Redesigning a three-helix binder for the beta subunit of methionine–tRNA ligase

The target is the beta subunit of methionine–tRNA ligase from Desulfovibrio, possibly just one domain of it. The enzyme family attaches methionine to its tRNA. Every structure and every outcome below is computed, not measured, so whether any of these designs really binds is unknown.

Target sequence: ALQQEAPAEKAPKAAPAAEGQSGEISFDQFKAVEMRAGTVVVAEKHPNADRILRLEIDFDEGQPRQILSGLADYYKPEELVGKQVIAVLNLAPRKIRGLMSNGMVLTAEKDGKLSVLTPAAPVPNGSQIA

The binder is a 79-residue minibinder made of helices.

Starting design: GEEEEEEEEEEIRRKILEIREILKGNPEIGQRISQLYRYYRRNRKNSYYAEVFKRQLKLLLKSLPEDIARRVLKIFGLQ

Folding the sequences together gives this model.
């Protein structure tokens, strides 16, 4: 058994062994991702990208957000209109084939099946995800 | 002012109850249309959203029996 020297009269500094471990995030890191529920008020195909839908989603911010999402192989636009979805709102804007996207709609995907995330029951637009 | 806002909110609630009754056999669609009605009432003076909303509502309604769709359009004032 290795012998350990006693600290010299002050509390030892906590080892940072847990920091940098793969896979774990702090609560503050989780809170840094702004996720909210919103209602799809416009859904249509992206004019220049076959696999992308152009959505405008109402998060109660005064005007809807345009978000481009790779949903066209899984959803017709009319299936999304009026549906509440969950999105990340604080991603850097991204330009895709001439149009800007200001967020990311959350989906669950496995084995070739994809489903948008939606609240179990209707909530106010802009409701925070935690 | 405040009286006009209260009257508008009361009318919106009344119309949403009508939408839910008309679509009680299709509650998922009823909820989506109710959300769209609320949005439509708040934004009908914006010409872009008024036009796009009418188009998208009609697409959503194509999956419904014609008499149901007509009753919903009447609630929206869109016949």
């Amino acid at each position: 058994a290795l012998q350990q020297e006693a600290p010299a009269e002050k509390a030892p500094k906590a080892a940072p062994a847990a920091e940098g471990q793969s896979g774990e995030i702090s609560f503050d890191q989780f809170k840094a991702v702004e996720m909210r529920a919103g209602t799809v008020v416009v859904a249509e195909k992206h004019p220049n990208a076959d696999r992308i839908l152009r959505l405008e989603i109402d998060f109660d911010e005064g005007q809807p957000r345009q978000i481009l999402s790779g949903l066209a192989d899984y959803y017709k636009p009319e299936e999304l209109v009026g549906k509440q979805v969950i999105a990340v709102l604080n991603l850097a804007p991204r330009k895709i084939r001439g149009l800007m996207s200001n967020g990311m709609v959350l989906t669950a995907e496995k084995d070739g099946k994809l489903s948008v995330l939606t609240p179990a029951a209707p909530v106010p637009n802009g409701s925070q995800i935690a | 002012g405040e009286e006009e806002e209260e009257e508008e909110e009361e009318e919106i609630r009344r119309k949403i109850l009508e939408i839910r009754e008309i679509l009680k056999g299709n509650p998922e669609i009823g909820q989506r249309i109710s959300q769209l009605y609320r949005y439509y009432r708040r934004n009908r003076k914006n010409s872009y959203y008024a036009e796009v909303f009418k188009r998208q509502l009609k697409l959503l309604l194509k999956s419904l029996p014609e008499d149901i769709a007509r009753r919903v359009l009447k609630i929206f004032g869109l016949q």

In the model, helices 2 and 3 of the binder lie against a mostly beta-stranded face of the target. From helix 2, the binder's Glu28 forms a salt bridge with target Lys83, Arg32 hydrogen-bonds to the target backbone at Glu78, Glu79 and Val81, and Leu36 and Tyr39 pack on target residues that include Val81 and Val41. From helix 3, Tyr48 and Tyr49 reach target Glu56, while Val52 and Gln56 sit against target Val42.

Each trial changes the baseline, meaning the best design so far. A variant becomes the new baseline only if it is predicted to be better. Try to answer each question before reading on.

Trial 1. The mutation is Tyr39Glu, in the middle of helix 2. Up, down or flat: how does it affect predicted binding?
Result: Down, by a plain margin in the prediction, so the baseline stays as it was. Tyr39 packs on target Val41, Asp58 and Pro64. Glu39 gains hydrogen bonds to target Thr39 and Asn125, but it loses Pro64 and places a negative charge close to Asp58, which is also negative. That repulsion probably outweighs the new hydrogen bonds.

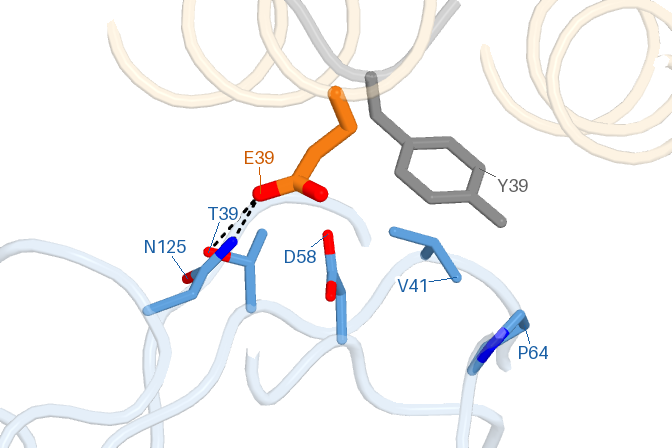
Close-up of Tyr39Glu with target residues Thr39, Val41, Asp58, Pro64 and Asn125; the old side chain is gray, the new one orange and the target blue. These views use one predicted model apiece and draw its polar contacts as dashes; the text counts only contacts that most of the models share.

Trial 2. The mutation is Gln56Glu, on helix 3. Is the variant predicted to bind the target more or less avidly than the baseline?
Result: Far less avidly, according to the prediction, and the baseline is kept. Gln56 packs on target Val42 and Val81 and hydrogen-bonds to the backbone of Ala43. With Glu56, the model no longer settles on a trustworthy placement, so there are no new contacts to read. A likely reason is that a charged group suits this partly greasy spot less well than a neutral amide.

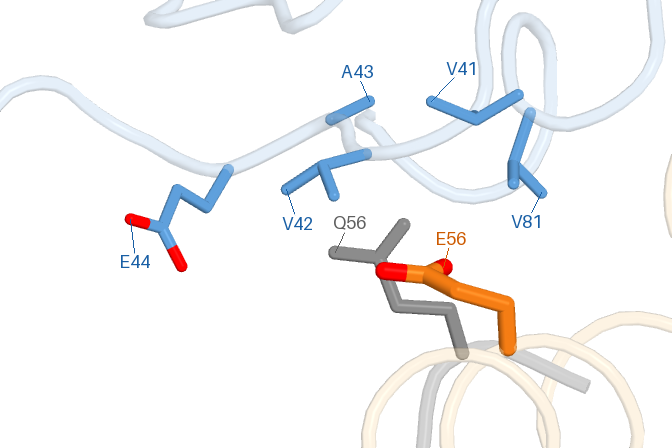
Close-up of Gln56Glu with target residues Val41, Val42, Ala43, Glu44 and Val81.

Trial 3. Two mutations on helix 3 come together: Gln56His and Leu60Asn. Is there any predicted binding benefit?
Result: None; the pair is a large predicted liability, and the baseline stands. Gln56 has the contacts just described, while Leu60 only grazes target Glu78 and Val81. Once again the model finds no dependable placement. Because the two mutations arrive together, the loss cannot be assigned to either one.

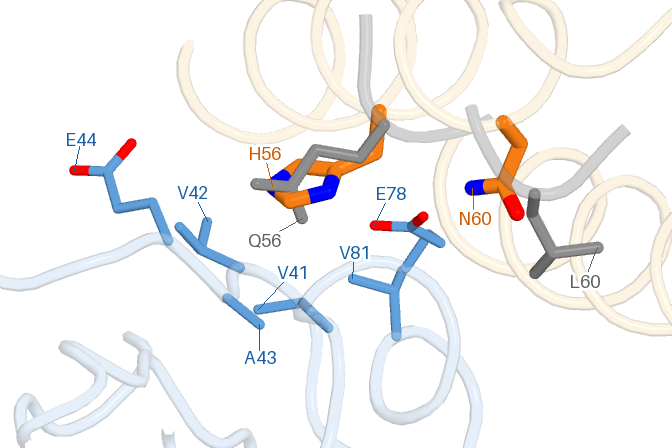
Close-up of Gln56His and Leu60Asn with target residues Val41, Val42, Ala43, Glu44, Glu78 and Val81.

Trial 4. The mutation is Leu60Ile, a swap between two greasy side chains of the same size on helix 3. In which direction does it push predicted binding?
Result: Downward, plainly, in the prediction; the baseline is unchanged. Ile60 actually packs more firmly on target Val81 than Leu60 does, and the binder's Leu36 picks up target Val41. Against that, the binder's Tyr49 no longer packs on target Glu56. These contacts do not really explain the drop.

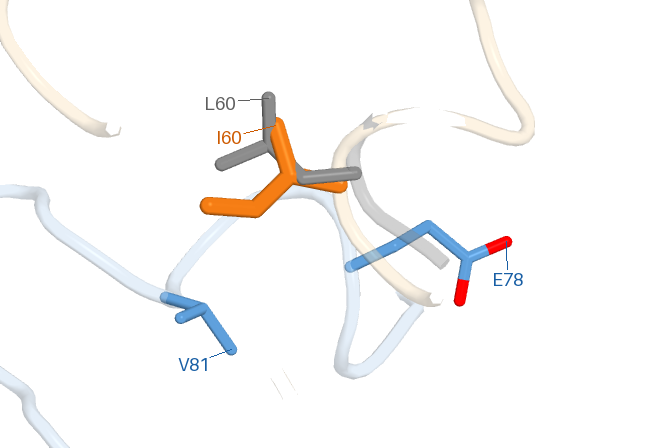
Close-up of Leu60Ile with target residues Glu78 and Val81.

Trial 5. The mutation is Leu36Tyr, on the target-facing side of helix 2. Does predicted binding go up, go down or stay flat?
Result: Down, plainly, as modelled, and the baseline remains. Leu36 packs on target Val81 and Gly82. Tyr36 keeps Val81, adds Val41 and hydrogen-bonds to the backbone of Val41, but loses Gly82. Meanwhile the binder's Tyr49 stops packing on target Val42 and Glu56. The larger ring may disturb its surroundings more than its new contacts repay.

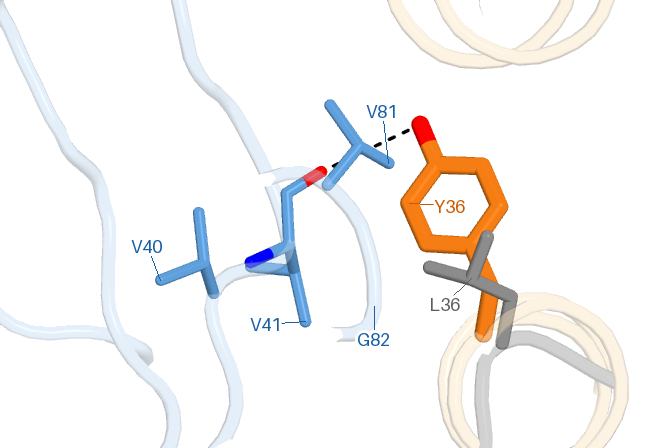
Close-up of Leu36Tyr with target residues Val40, Val41, Val81 and Gly82.

Trial 6. The mutation is Tyr49Ile, on helix 3. Is this variant expected to bind more avidly than the baseline, or less?
Result: Equally avidly, as far as the prediction can tell, so the baseline is not replaced. Tyr49 packs on target Val42, Glu56 and Pro64 and hydrogen-bonds to Glu56; Ile49 holds no steady contact at all. Elsewhere, the binder's Leu36 gains target Val41 and Leu59 gains Glu78, while Leu36 gives up Gly82 and Tyr48 gives up its hydrogen bond to Arg54. The gains may offset the losses.

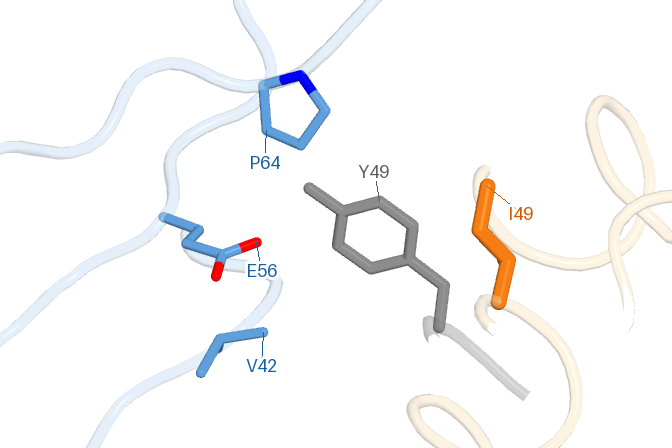
Close-up of Tyr49Ile with target residues Val42, Glu56 and Pro64.

Trial 7. Two helix 2 mutations are made together: Gln35Asn and Arg42Lys. Do they bring any predicted binding benefit?
Result: Yes, a plain predicted benefit, and both mutations are carried forward in the new baseline. Gln35 packs on target Thr39, whereas Asn35 hydrogen-bonds to the backbone of Gly82. Arg42 has no steady partner, whereas Lys42 forms a salt bridge with target Asp60. Pairing opposite charges is sensible chemistry, but this trial cannot say which mutation matters more.

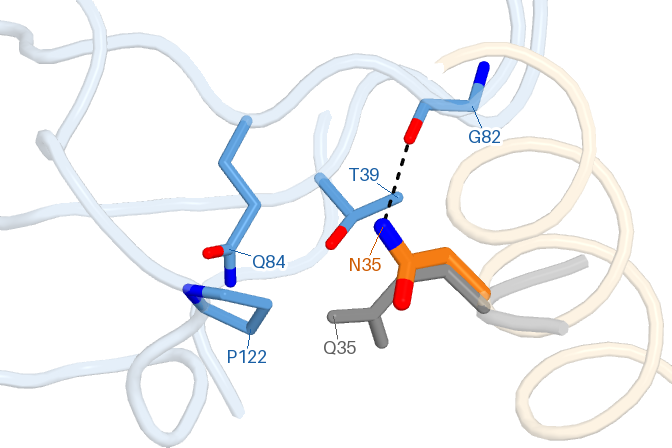
Close-up of Gln35Asn with target residues Thr39, Gly82, Gln84 and Pro122.

Trial 8. Gln31Tyr on helix 2 is combined with Leu59Ile on helix 3. Which way does the pair push predicted binding?
Result: Downward, by a large predicted margin; the baseline holds. Locally, little seems wrong. Tyr31 keeps target Pro122 and adds a hydrogen bond to Gln84, and Ile59 keeps Glu78 and adds Pro77. One unfavorable change is that the binder's Arg55 now lies close to target Arg54, and like charges repel. That may contribute, but it hardly accounts for so large a fall, and the two mutations are not separated.

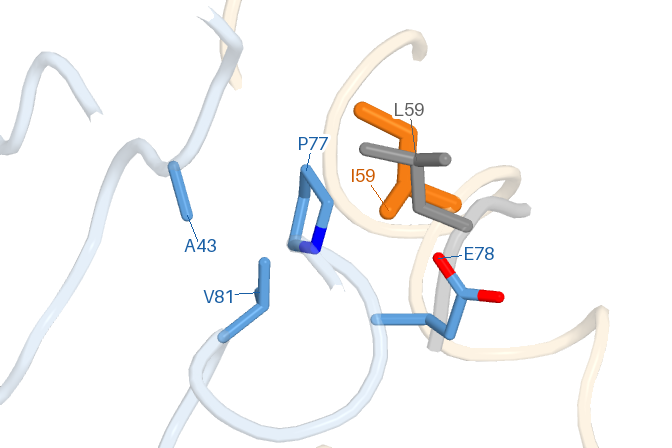
Close-up of Leu59Ile with target residues Ala43, Pro77, Glu78 and Val81.

Trial 9. The mutation is Asn43Thr, further along helix 2. What happens to predicted binding: up, down or flat?
Result: Up, plainly, in the prediction, and Thr43 joins the baseline. Asn43 only brushes target Gly62, and Thr43 has no steady contact. The visible changes are at its neighbors: the binder's Tyr40 now packs on target Val41 and hydrogen-bonds to its backbone, while Lys42 loses its salt bridge with Asp60. The gain may therefore be indirect, and the contacts leave its cause open.

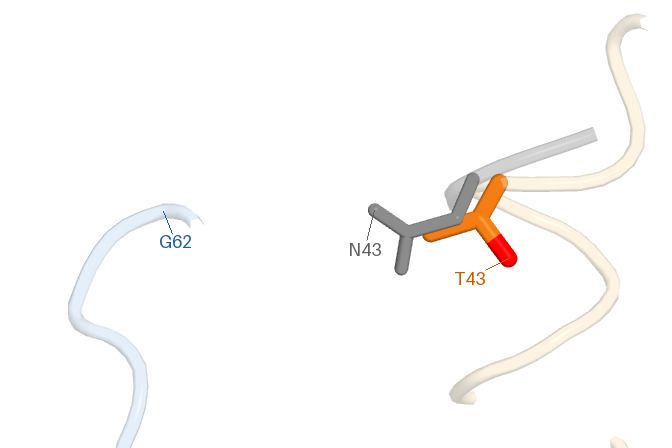
Close-up of Asn43Thr with target residue Gly62.

Trial 10. The mutation is Asn35Ser, at a position already altered in this baseline. Would you expect the variant to bind more or less avidly?
Result: Less avidly, by a plain predicted margin, so Asn35 stays. Asn35 hydrogen-bonds to the backbone of target Gly82; Ser35 gives that up and merely skims Thr39. The binder's Tyr48 gains hydrogen bonds to target Arg54 and Glu56, yet Tyr40 loses both its contacts with Val41. The shorter serine probably cannot replace what asparagine does here.

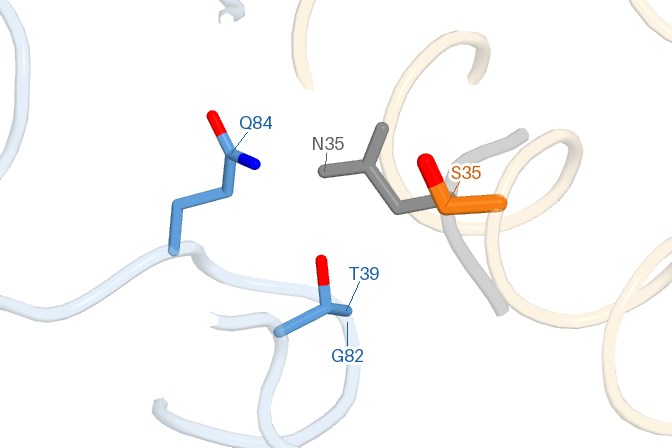
Close-up of Asn35Ser with target residues Thr39, Gly82 and Gln84.

Trial 11. The mutation is Tyr39Val, on helix 2. Any predicted benefit for binding?
Result: Yes, a plain predicted benefit, and Val39 enters the baseline. Val39 keeps target Val41 and Asp58, exchanges Pro64 for Thr39, and the whole binder shifts somewhat. Lys42 regains its salt bridge with target Asp60 and Tyr48 hydrogen-bonds to Glu56, while Tyr40 loses Val41. A small, uncharged, greasy side chain seems to suit the patch around Val41, without the charge clash that glutamate brings.

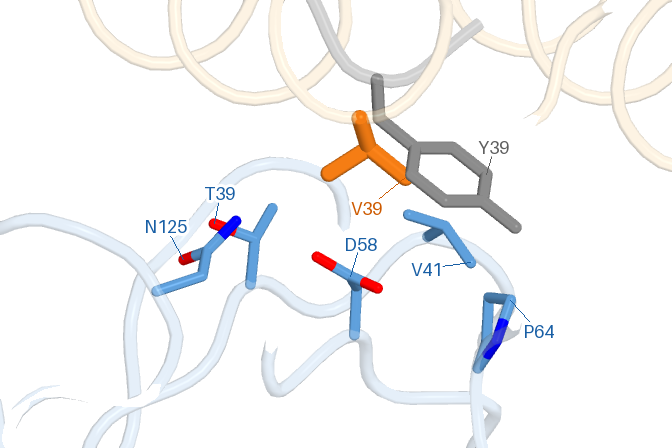
Close-up of Tyr39Val with target residues Thr39, Val41, Asp58, Pro64 and Asn125.

Trial 12. The mutation is Glu21Lys, on helix 1, which reverses a charge. In which direction does predicted binding move?
Result: Nowhere; the prediction stays put, and so does the baseline. Neither Glu21 nor Lys21 has a steady contact with the target. A side chain this far from the interface would be expected to have little direct influence.

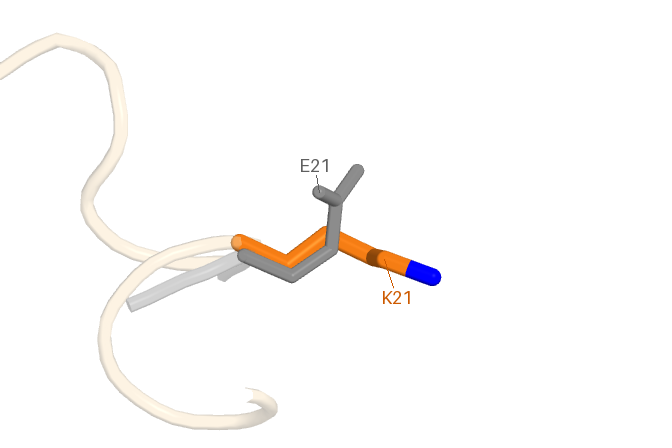
Close-up of Glu21Lys, where no target residue is near enough to be drawn.

Trial 13. Two helix 2 mutations are paired: Arg32Trp and Val39Asn. Up, down or flat for predicted binding?
Result: Down, by a large margin in the prediction, and the baseline is kept. Trp32 still packs on target Gly82 and Lys83 but loses all of Arg32's hydrogen bonds to the backbone of Glu78, Glu79 and Val81. Asn39 keeps Val41 and hydrogen-bonds to Asp58, but no longer packs on Thr39. The binder's Glu28 also loses its salt bridge with Lys83. The lost hydrogen bonds are a plausible cause, though the pair leaves each mutation's share unknown.

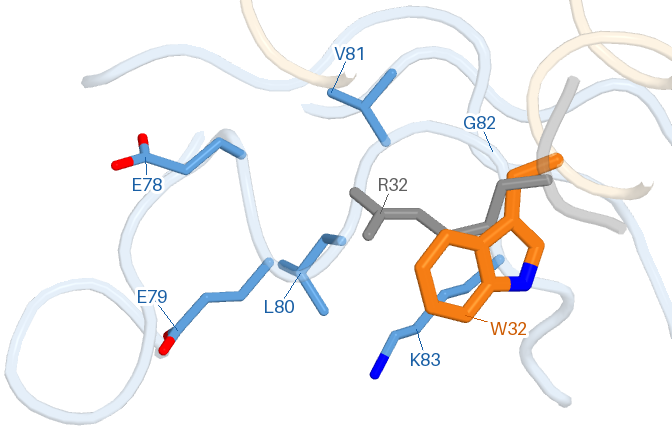
Close-up of Arg32Trp with target residues Glu78, Glu79, Leu80, Val81, Gly82 and Lys83.

Trial 14. The mutation is Tyr49His, on helix 3. Does the model expect more avid binding than the baseline, or less?
Result: Far less avid binding is predicted, so Tyr49 remains. His49 still packs on target Pro64 but drops the hydrogen bond to Glu56, and the binder's Val52 loses both Val41 and Val42. Since isoleucine also gave up the Glu56 hydrogen bond in an earlier baseline at no predicted cost, that loss alone is not a sufficient explanation.

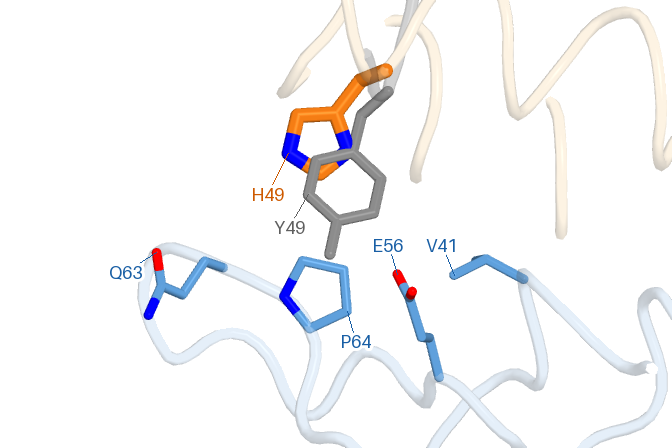
Close-up of Tyr49His with target residues Val41, Glu56, Gln63 and Pro64.

Trial 15. The mutation is Gln56Asn, which shortens the side chain but keeps its amide. Any predicted benefit?
Result: No benefit and no harm in the prediction; the baseline is retained. Both side chains hydrogen-bond to the backbone of target Val41 and pack on Val81. Only the binder's Val52 loses a contact, with Val41. Keeping a neutral amide probably preserves what this position contributes.

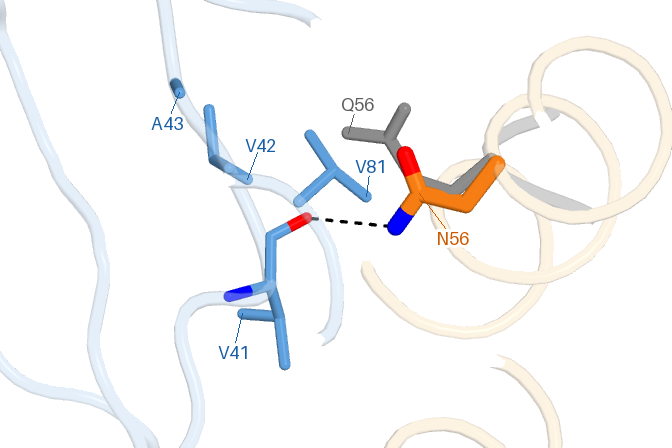
Close-up of Gln56Asn with target residues Val41, Val42, Ala43 and Val81.

Trial 16. The mutation is Glu2Gly, near the start of helix 1. Which way does it push predicted binding?
Result: Neither way; the predicted outcome is flat and the baseline does not change. Neither residue has a steady contact with the target, which fits a position outside the interface.

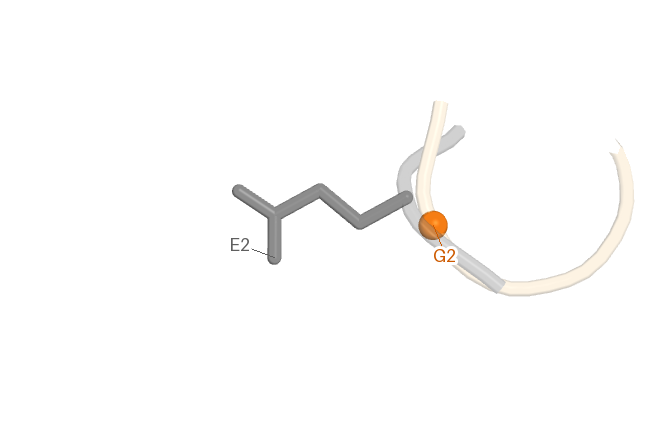
Close-up of Glu2Gly, where no target residue is near enough to be drawn.

The overall best is the variant from trial 11, which carries Gln35Asn, Tyr39Val, Arg42Lys and Asn43Thr. It is predicted to be far better than the starting design.

Final design: GEEEEEEEEEEIRRKILEIREILKGNPEIGQRISNLYRVYRKTRKNSYYAEVFKRQLKLLLKSLPEDIARRVLKIFGLQ

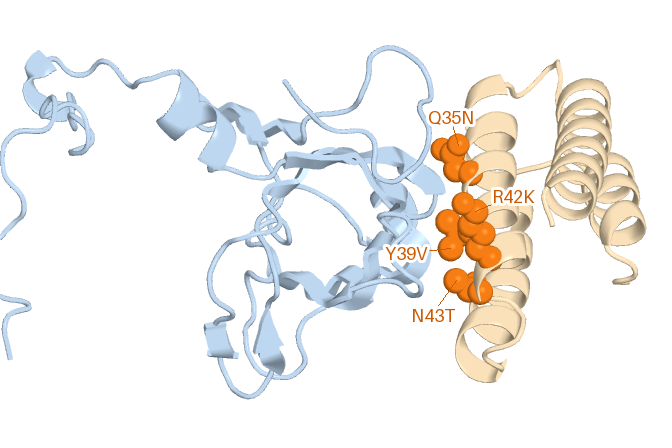
The whole final complex, with the target pale blue, the binder pale orange and the side chains that differ from the start shown as orange spheres.

What this target wants from a binder

The predictions favor a helix 2 that mixes charged, polar and small greasy side chains. At its start, Glu28 pairs with target Lys83 and Arg32 holds the backbone around Glu78 to Val81; replacing Arg32 was tried only alongside another mutation, so its own worth is likely but unproven. Position 35 favors asparagine over serine, matching its hydrogen bond to the backbone of Gly82. Position 36 favors leucine over tyrosine. Position 39, beside Val41 and Asp58, favors valine; avoid a negative charge there. Lysine at 42 can pair with Asp60, though its benefit was never separated from that of Asn35. Threonine at 43 helps for reasons the contacts leave unclear.

On helix 3, position 56 favors a neutral amide, either glutamine or asparagine, and glutamate is best avoided. Leucine is the safer choice at 60. Position 49 is harder to read: histidine is predicted to be costly, whereas isoleucine was neutral in an earlier baseline. The two substitutions tested on helix 1, away from the target, made no predicted difference.